The target is a DUF7878 domain-containing protein from Enterobacteriaceae, and the sequence here may be just one domain of it. The binding site spans several strands and their neighboring loops, mixing hydrophobic side chains with polar and charged ones.

Target sequence: MERIPGKCEMIIHYKNLSLGALSEGPQLLAEVEGELIISIRGESIFSEKGILLLEFAKEVSSWLSSDNDVFLYESMDFEDSPIIFFQKQPNGLWLIGSAWDRKTYPDIMSDVLKEACKSFINELVDDLKSYGLDCKCYLQSL

The binder is a 114-residue nanobody, which starts as: QVQLVESGGGLVQAGGSLRLSCAASGSDEEFYFSGWYRQAPGKQRELVAAIINDGSTDYADSVKGRFTLSRDNAKNTVYLQMNSLKPEDTAVYYCNVIVWGQYWGQGTQVTVSS

This is the structural model for those sequences.
Amino acid sequence: MERIPGKCEMIIHYKNLSLGALSEGPQLLAEVEGELIISIRGESIFSEKGILLLEFAKEVSSWLSSDNDVFLYESMDFEDSPIIFFQKQPNGLWLIGSAWDRKTYPDIMSDVLKEACKSFINELVDDLKSYGLDCKCYLQSL
Amino acid sequence: QVQLVESGGGLVQAGGSLRLSCAASGSDEEFYFSGWYRQAPGKQRELVAAIINDGSTDYADSVKGRFTLSRDNAKNTVYLQMNSLKPEDTAVYYCNVIVWGQYWGQGTQVTVSS
Repeated sequence: MERIPGKCEMIIHYKNLSLGALSEGPQLLAEVEGELIISIRGESIFSEKGILLLEFAKEVSSWLSSDNDVFLYESMDFEDSPIIFFQKQPNGLWLIGSAWDRKTYPDIMSDVLKEACKSFINELVDDLKSYGLDCKCYLQSL
Repeated sequence: QVQLVESGGGLVQAGGSLRLSCAASGSDEEFYFSGWYRQAPGKQRELVAAIINDGSTDYADSVKGRFTLSRDNAKNTVYLQMNSLKPEDTAVYYCNVIVWGQYWGQGTQVTVSS
């Protein structure tokens, strides 16, 4: 039976974007916060408030440009890490999970994962631009 | 903090077998991912075998049918049984796991003579 829920197989998004009192300069990575949400096939696999969204975007953009077969997000606000990981498997599919939940998703196609990452980054860039903030200097080219 | 100790490498004639072991200490939790990478001189590191937390395994096409990855949870040890070895399997083999971070062994040399 085909399960097509009418939405993207993987979505990385956020809500409740919050900017700190210092909105410019090198401290911006620590001042852009929000609730980061990762969903796979309609299930939220990670949802956490107080995530440094620009820090996450910077790490993801660096990984996207590197062709590295592993991504580990270590948040500077959490004592134990990593809290999110992507690992490419020998069959070319990606294993995705977080340190908060033992469930993992071993069947994510590379283009699905990369598109979810790019969509998240583009949404954040657009949001920050609407606040007059140009964050492109933190990001690798996409 | 997880520590990985690799063993079982060595010199073997083509057609022979070796069994690599990767013993982990410093964590009682199951790993999300355990795998073996290899790197031959002048080549990029490649992932050849993986086992994930539900016990399923996957292999690179170049080793499929010849290599078998298994896990002994009681000993917190991952094994790579390498059969029908070929000279092109010559490489340094690295154990890699994900639990709280990514951890690597120091590497173990496998040399397959023709």

All structures here are predicted, and every verdict on binding is computed from them rather than measured. Numbering runs sequentially along each chain, without an antibody scheme. Each variant is made from, and compared with, the best design so far, called the template.

The first variant, Asn53Ile/Tyr59Asn/Ile98Phe, is predicted to be very harmful. In the template, Asn53 in CDR2 hydrogen-bonds to the target's Thr104 and Arg102 backbone, Tyr59 grazes target Pro90, and Ile98 in CDR3 rests against target Phe85 and Gln87. Isoleucine cannot make asparagine's side-chain hydrogen bonds, and phenylalanine may be too bulky at 98, but the variant has no reliable modelled complex to check either idea.

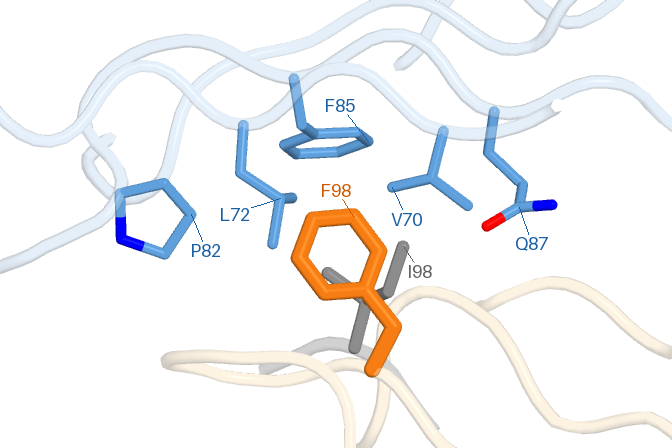
Binder Ile98Phe near target Phe85 and Gln87, with the old side chain in gray, the new one in orange and target residues in blue. The close-ups each come from a single predicted structure, whose polar contacts are dashed; the discussion ignores those that don't recur across predictions.

With Phe33Trp in CDR1, predicted binding is stronger. Tryptophan keeps phenylalanine's packing against target Gln87 and Leu95 and adds a hydrogen bond to target Gln89. Its indole offers both a broad ring and an NH donor, which probably suits this partly polar patch. This variant becomes the template.

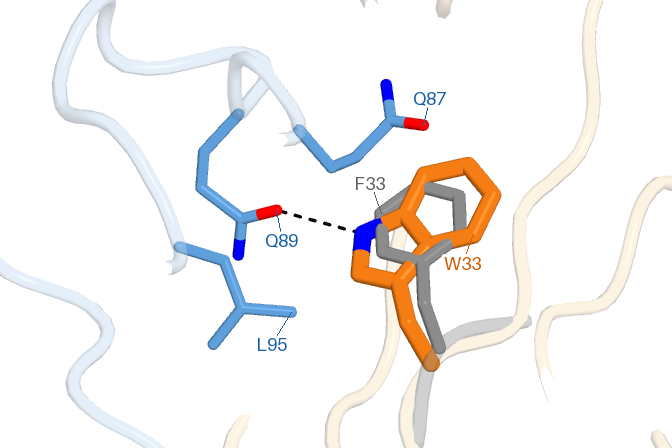
Binder Phe33Trp with target Gln87, Gln89 and Leu95.

Ile52Leu/Ile98Phe/Gly101Asn sends computed binding sharply down. The template's Ile52 lies against target Leu95 and Pro106, Ile98 covers target Phe85 and Gln87, and Gly101 makes a backbone-to-backbone hydrogen bond with target Ser81. The variant cannot be placed with confidence, so a poorer fit at any of these spots is only a guess.

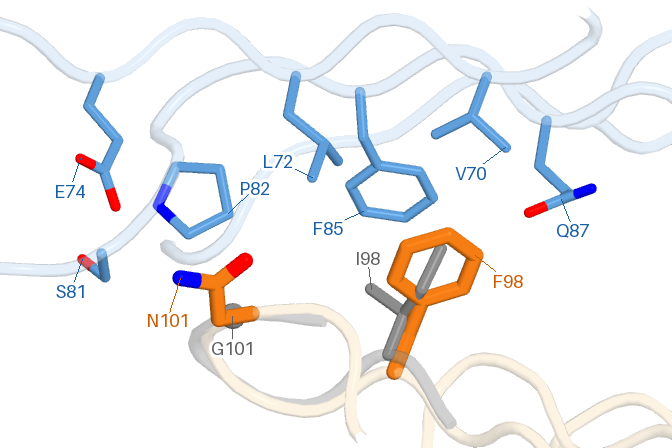
Binder Ile98Phe and Gly101Asn near target Ser81, Phe85 and Gln87.

Val99Leu in CDR3 is predicted to be helpful. Valine has no consistent contact with the target, while the longer leucine just reaches target Ser81, Pro82 and Arg102. It may fill a little empty space between those loops, and it is carried forward.

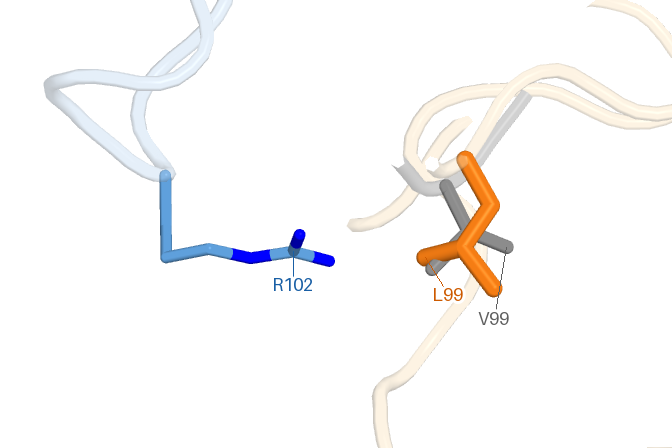
Binder Val99Leu beside target Arg102.

The Glu29Gln/Asn53Asp/Tyr59Gly variant is expected to be a much weaker binder. Glutamine lacks the charge behind Glu29's salt bridge to target Arg102, aspartate lacks the donor group Asn53 can offer that arginine's backbone, and glycine has no side chain to brush target Pro90. Any of these could matter, though no dependable structure emerges to show it.

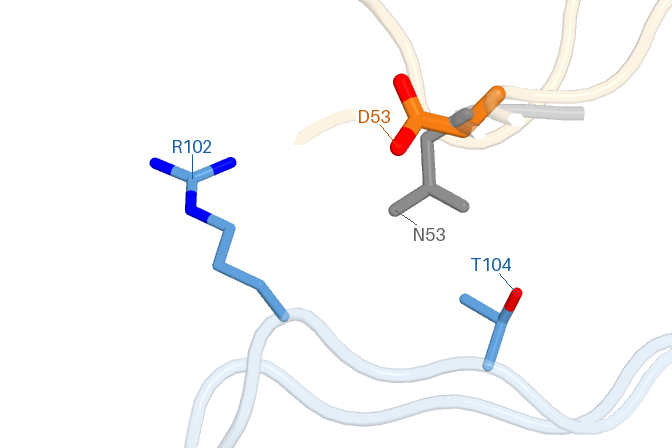
Binder Asn53Asp with target Arg102 and Thr104.

For Glu30Ile/Phe31Ser/Trp100Tyr, computed binding goes up. Glu30 formed a salt bridge with target Arg102 in the starting design, but in the current template it bonds only through the backbone, an interaction isoleucine preserves. Ser31 grazes the same arginine, as phenylalanine did. Tyr100 trades tryptophan's packing against target Asp80 for light contact with target Ser81 and Pro82. The contacts do not explain the gain, and all three substitutions enter the template together.

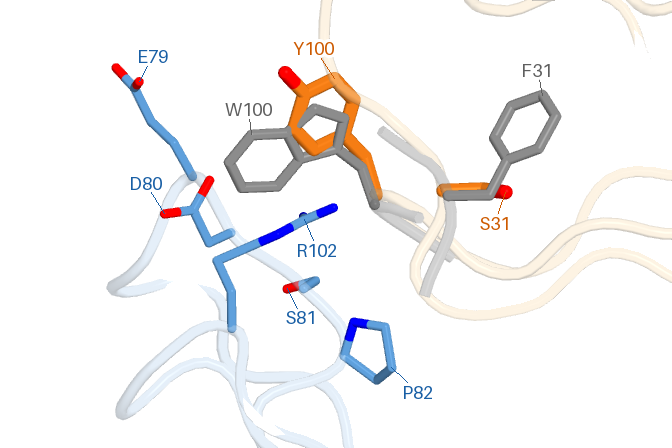
Binder Trp100Tyr and Phe31Ser near target Asp80, Ser81, Pro82 and Arg102.

Asp58Asn in CDR2 is predicted to be harmless, with no clear benefit. Both residues sit against target Pro90 and Asn91 and bond to the latter's backbone. Asparagine swaps another hydrogen bond with target Asn91 for one with target Gln89, and binder Trp33 gains packing against that glutamine. The exchange seems roughly even, and the template keeps Asp58.

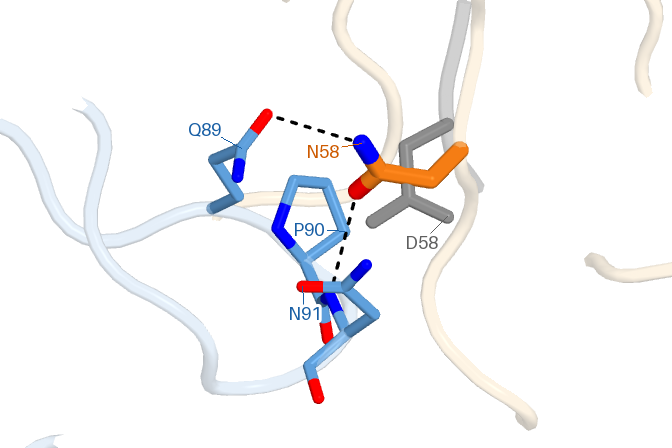
Binder Asp58Asn with target Gln89, Pro90 and Asn91.

After Tyr32Trp/Tyr100His/Gly101Phe, predicted binding is far weaker. Trp32 keeps tyrosine's packing against target Phe85 and Arg102 and extends to target Ser98 and Ala99, while His100 still touches only lightly. Phe101 loses glycine's backbone hydrogen bond to target Ser81 and merely skims target Glu74. That loss is a plausible cause, though it is not isolated here. Extra packing at one position clearly does not guarantee a better prediction overall.

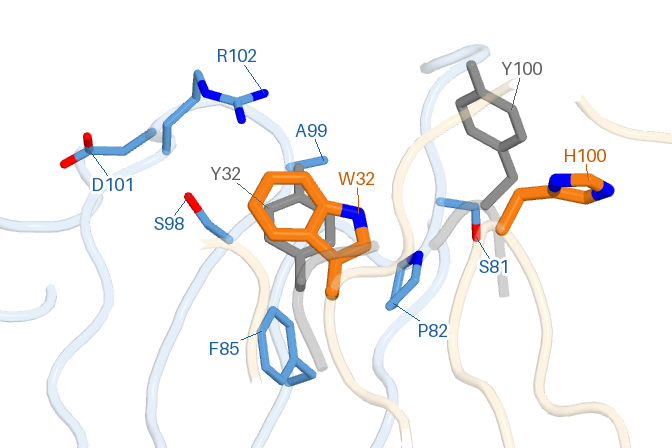
Binder Tyr32Trp and Tyr100His near target Ser81, Pro82, Phe85, Ser98, Ala99 and Arg102.

Gln102Glu in CDR3 leaves computed binding about level. The two side chains have nearly the same shape and both lean on target Leu72, so the added charge appears to matter little. The template is unchanged.

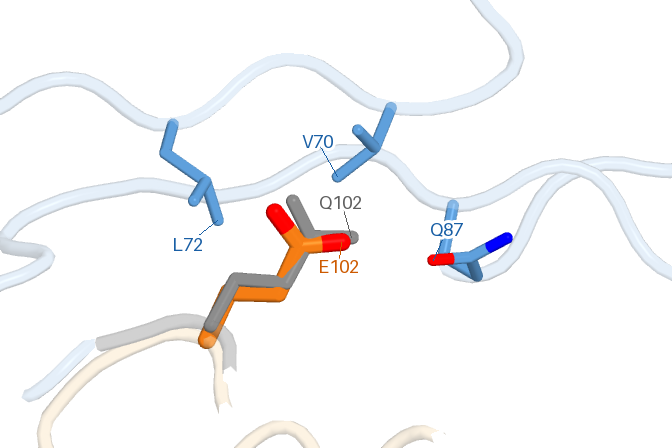
Binder Gln102Glu with target Val70, Leu72 and Gln87.

Asn53Ser/Ile98Asn/Gly101Ile is predicted to be severely harmful. Serine may be too short for Asn53's bonds to target Arg102 and Thr104, asparagine puts a polar group where Ile98 met target Phe85, and isoleucine could strain the backbone where Gly101 pairs with target Ser81. These remain inferences, since the variant's position on the target is uncertain.

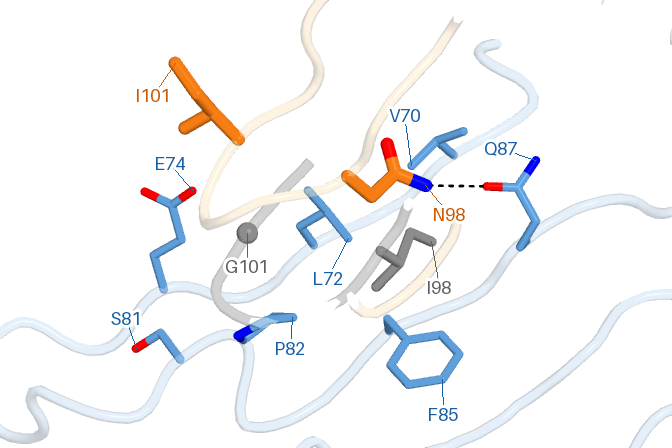
Binder Ile98Asn and Gly101Ile near target Ser81, Phe85 and Gln87.

With Ser31Gln/Trp33Leu/Asn53His, computed binding drops steeply. Ser31 has only a glancing contact with target Arg102, so the other changes are likelier suspects. Leucine cannot supply Trp33's ring or its hydrogen bond to target Gln89, and histidine may not match Asn53's bonding geometry. The modelling gives no trustworthy arrangement to tell them apart.

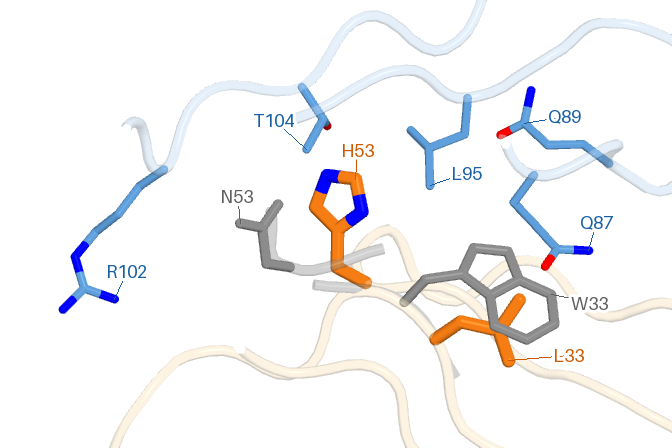
Binder Trp33Leu and Asn53His with target Gln87, Gln89, Leu95, Arg102 and Thr104.

Ala50Val/Leu99Ile is expected to make a far weaker binder. Val50 in CDR2 still meets target Pro90, but Ile99 loses leucine's light contacts with target Ser81, Pro82 and Arg102. Elsewhere, binder Ile98 comes away from target Gln87 while Trp33 gains packing against target Gln89. Both new side chains branch next to the backbone, which might shift how the nanobody sits.

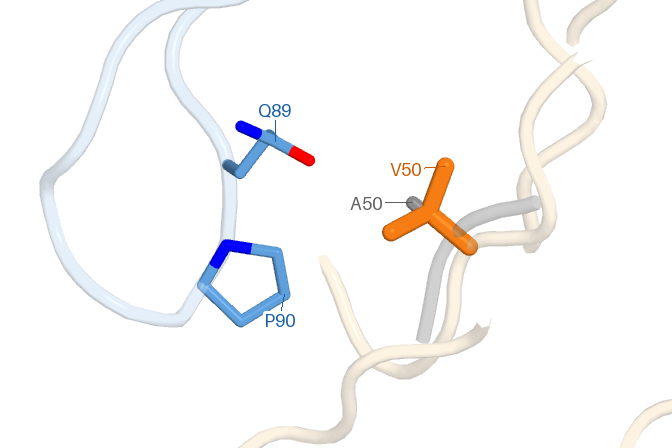
Binder Ala50Val beside target Gln89 and Pro90.

For Leu99Phe/Gln102Leu, predicted binding is much weaker. Leu102 rests on target Leu72 as glutamine did, whereas Phe99 keeps none of leucine's contacts. This suggests that shape matters more than hydrophobic bulk at 99, although the change at 102 may also contribute.

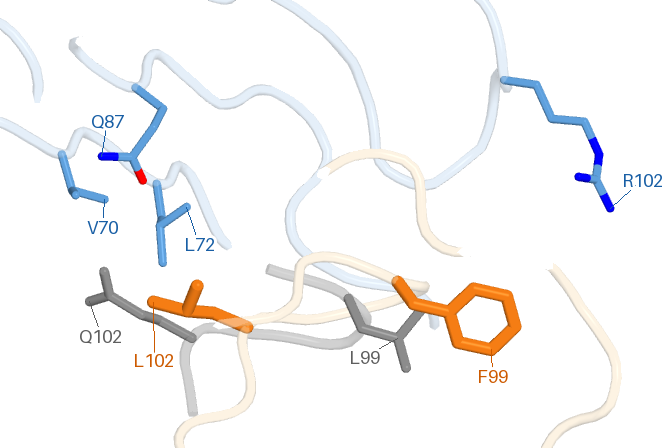
Binder Gln102Leu and Leu99Phe near target Val70, Leu72, Gln87 and Arg102.

Ser31Pro/Ser34Thr in CDR1 is expected to give a stronger binder. Pro31 brushes target Arg102 just as serine did, and neither residue at 34 makes lasting contact. Between them, however, binder Trp33 gains packing against target Gln89. Proline and threonine both restrict the backbone, so they may help by holding the loop in a useful shape. The pair joins the template.

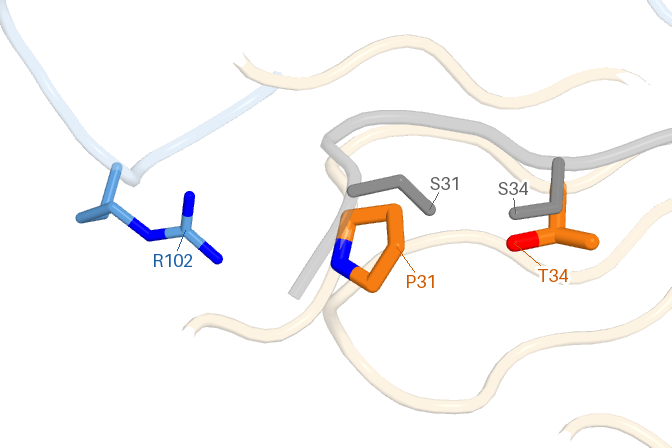
Binder Ser31Pro and Ser34Thr with target Arg102.

Pro31Tyr/Leu99Gln is predicted to be harmful. Both positions lose their light contact with target Arg102, though Gln99 still skims target Ser81 and Pro82. Binder Ile30 also loses its backbone hydrogen bond to that arginine, so a looser hold around it may explain the decline.

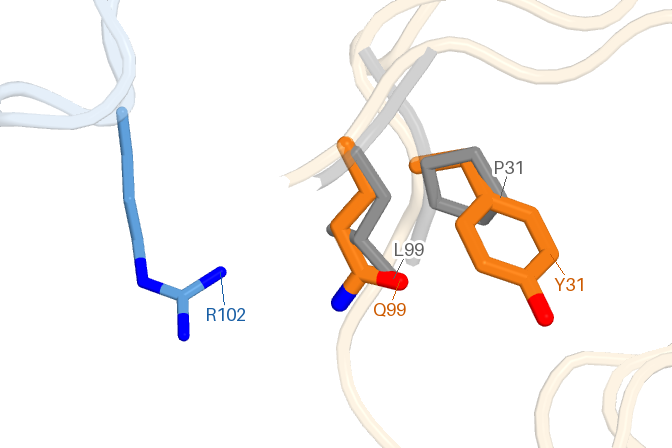
Binder Leu99Gln and Pro31Tyr with target Arg102.

Tyr100Phe makes little difference to predicted binding. Either ring just touches target Ser81 and Pro82, suggesting that the hydroxyl contributes little. Tyr100 stays in the template.

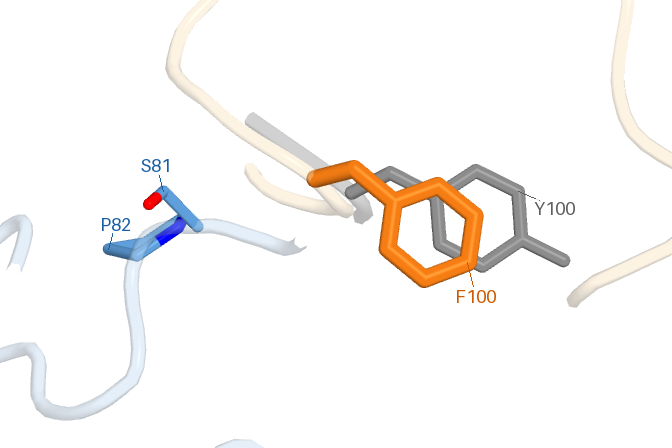
Binder Tyr100Phe beside target Ser81 and Pro82.

With Pro31Leu, computed binding goes down. Leucine still grazes target Arg102, but binder Trp33 loses its packing against target Gln89, and binder Gln102 moves from target Leu72 to Val70. This single substitution supports the idea that proline works indirectly, by positioning other residues.

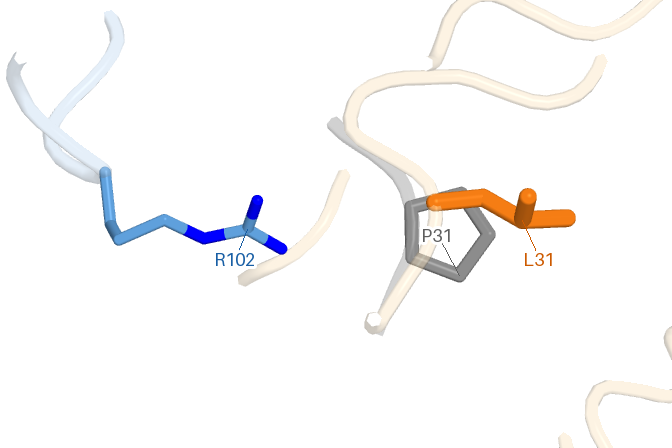
Binder Pro31Leu beside target Arg102.

The best design overall carries Glu30Ile/Phe31Pro/Phe33Trp/Ser34Thr/Val99Leu/Trp100Tyr relative to the start. Its interface is modelled with confidence, and its predicted binding is far stronger than the starting nanobody's.

Final sequence: QVQLVESGGGLVQAGGSLRLSCAASGSDEIPYWTGWYRQAPGKQRELVAAIINDGSTDYADSVKGRFTLSRDNAKNTVYLQMNSLKPEDTAVYYCNVILYGQYWGQGTQVTVSS

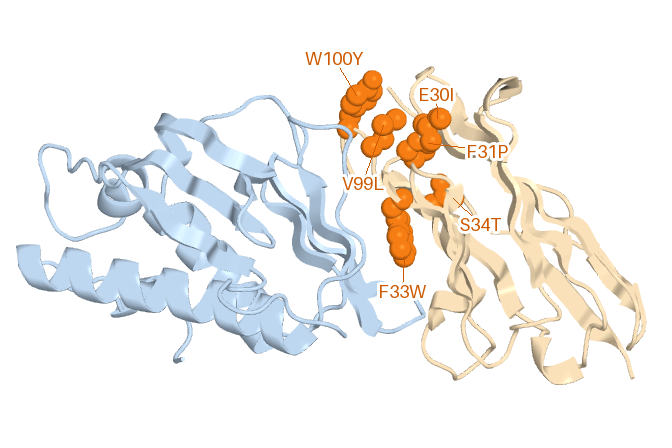
The whole final complex, with the target in pale blue, the binder in pale orange and the side chains that differ from the start as orange spheres.

Against this target, the predictions favor aromatic and aliphatic side chains over the strands. Binder Tyr32 and Ile98 cover target Phe85, Trp33 lies across target Gln87, Gln89 and Leu95, and Ile52 meets target Leu95 and Pro106. Binder Leu47 and a small Ala50 sit against target Pro90.

Polar contacts surround this packing. Binder Glu29 pairs with target Arg102, Ile30 adds a backbone hydrogen bond to it, and the amide of Asn53 links its backbone with target Thr104. Binder Tyr37 bonds to target Gln87, aspartate or asparagine at 58 engages target Asn91, and Gly101 pairs backbones with target Ser81.

Among the binder's lightly touching positions, the predictions favor proline at 31 and leucine at 99, and accept tyrosine or phenylalanine at 100. Glutamine and glutamate serve about equally at 102. The changes to avoid are replacing Pro31 or Leu99 and disturbing Asn53, Ile98 or Gly101. Every variant altering one of those last three has much weaker predicted binding, although none of them is ever changed alone.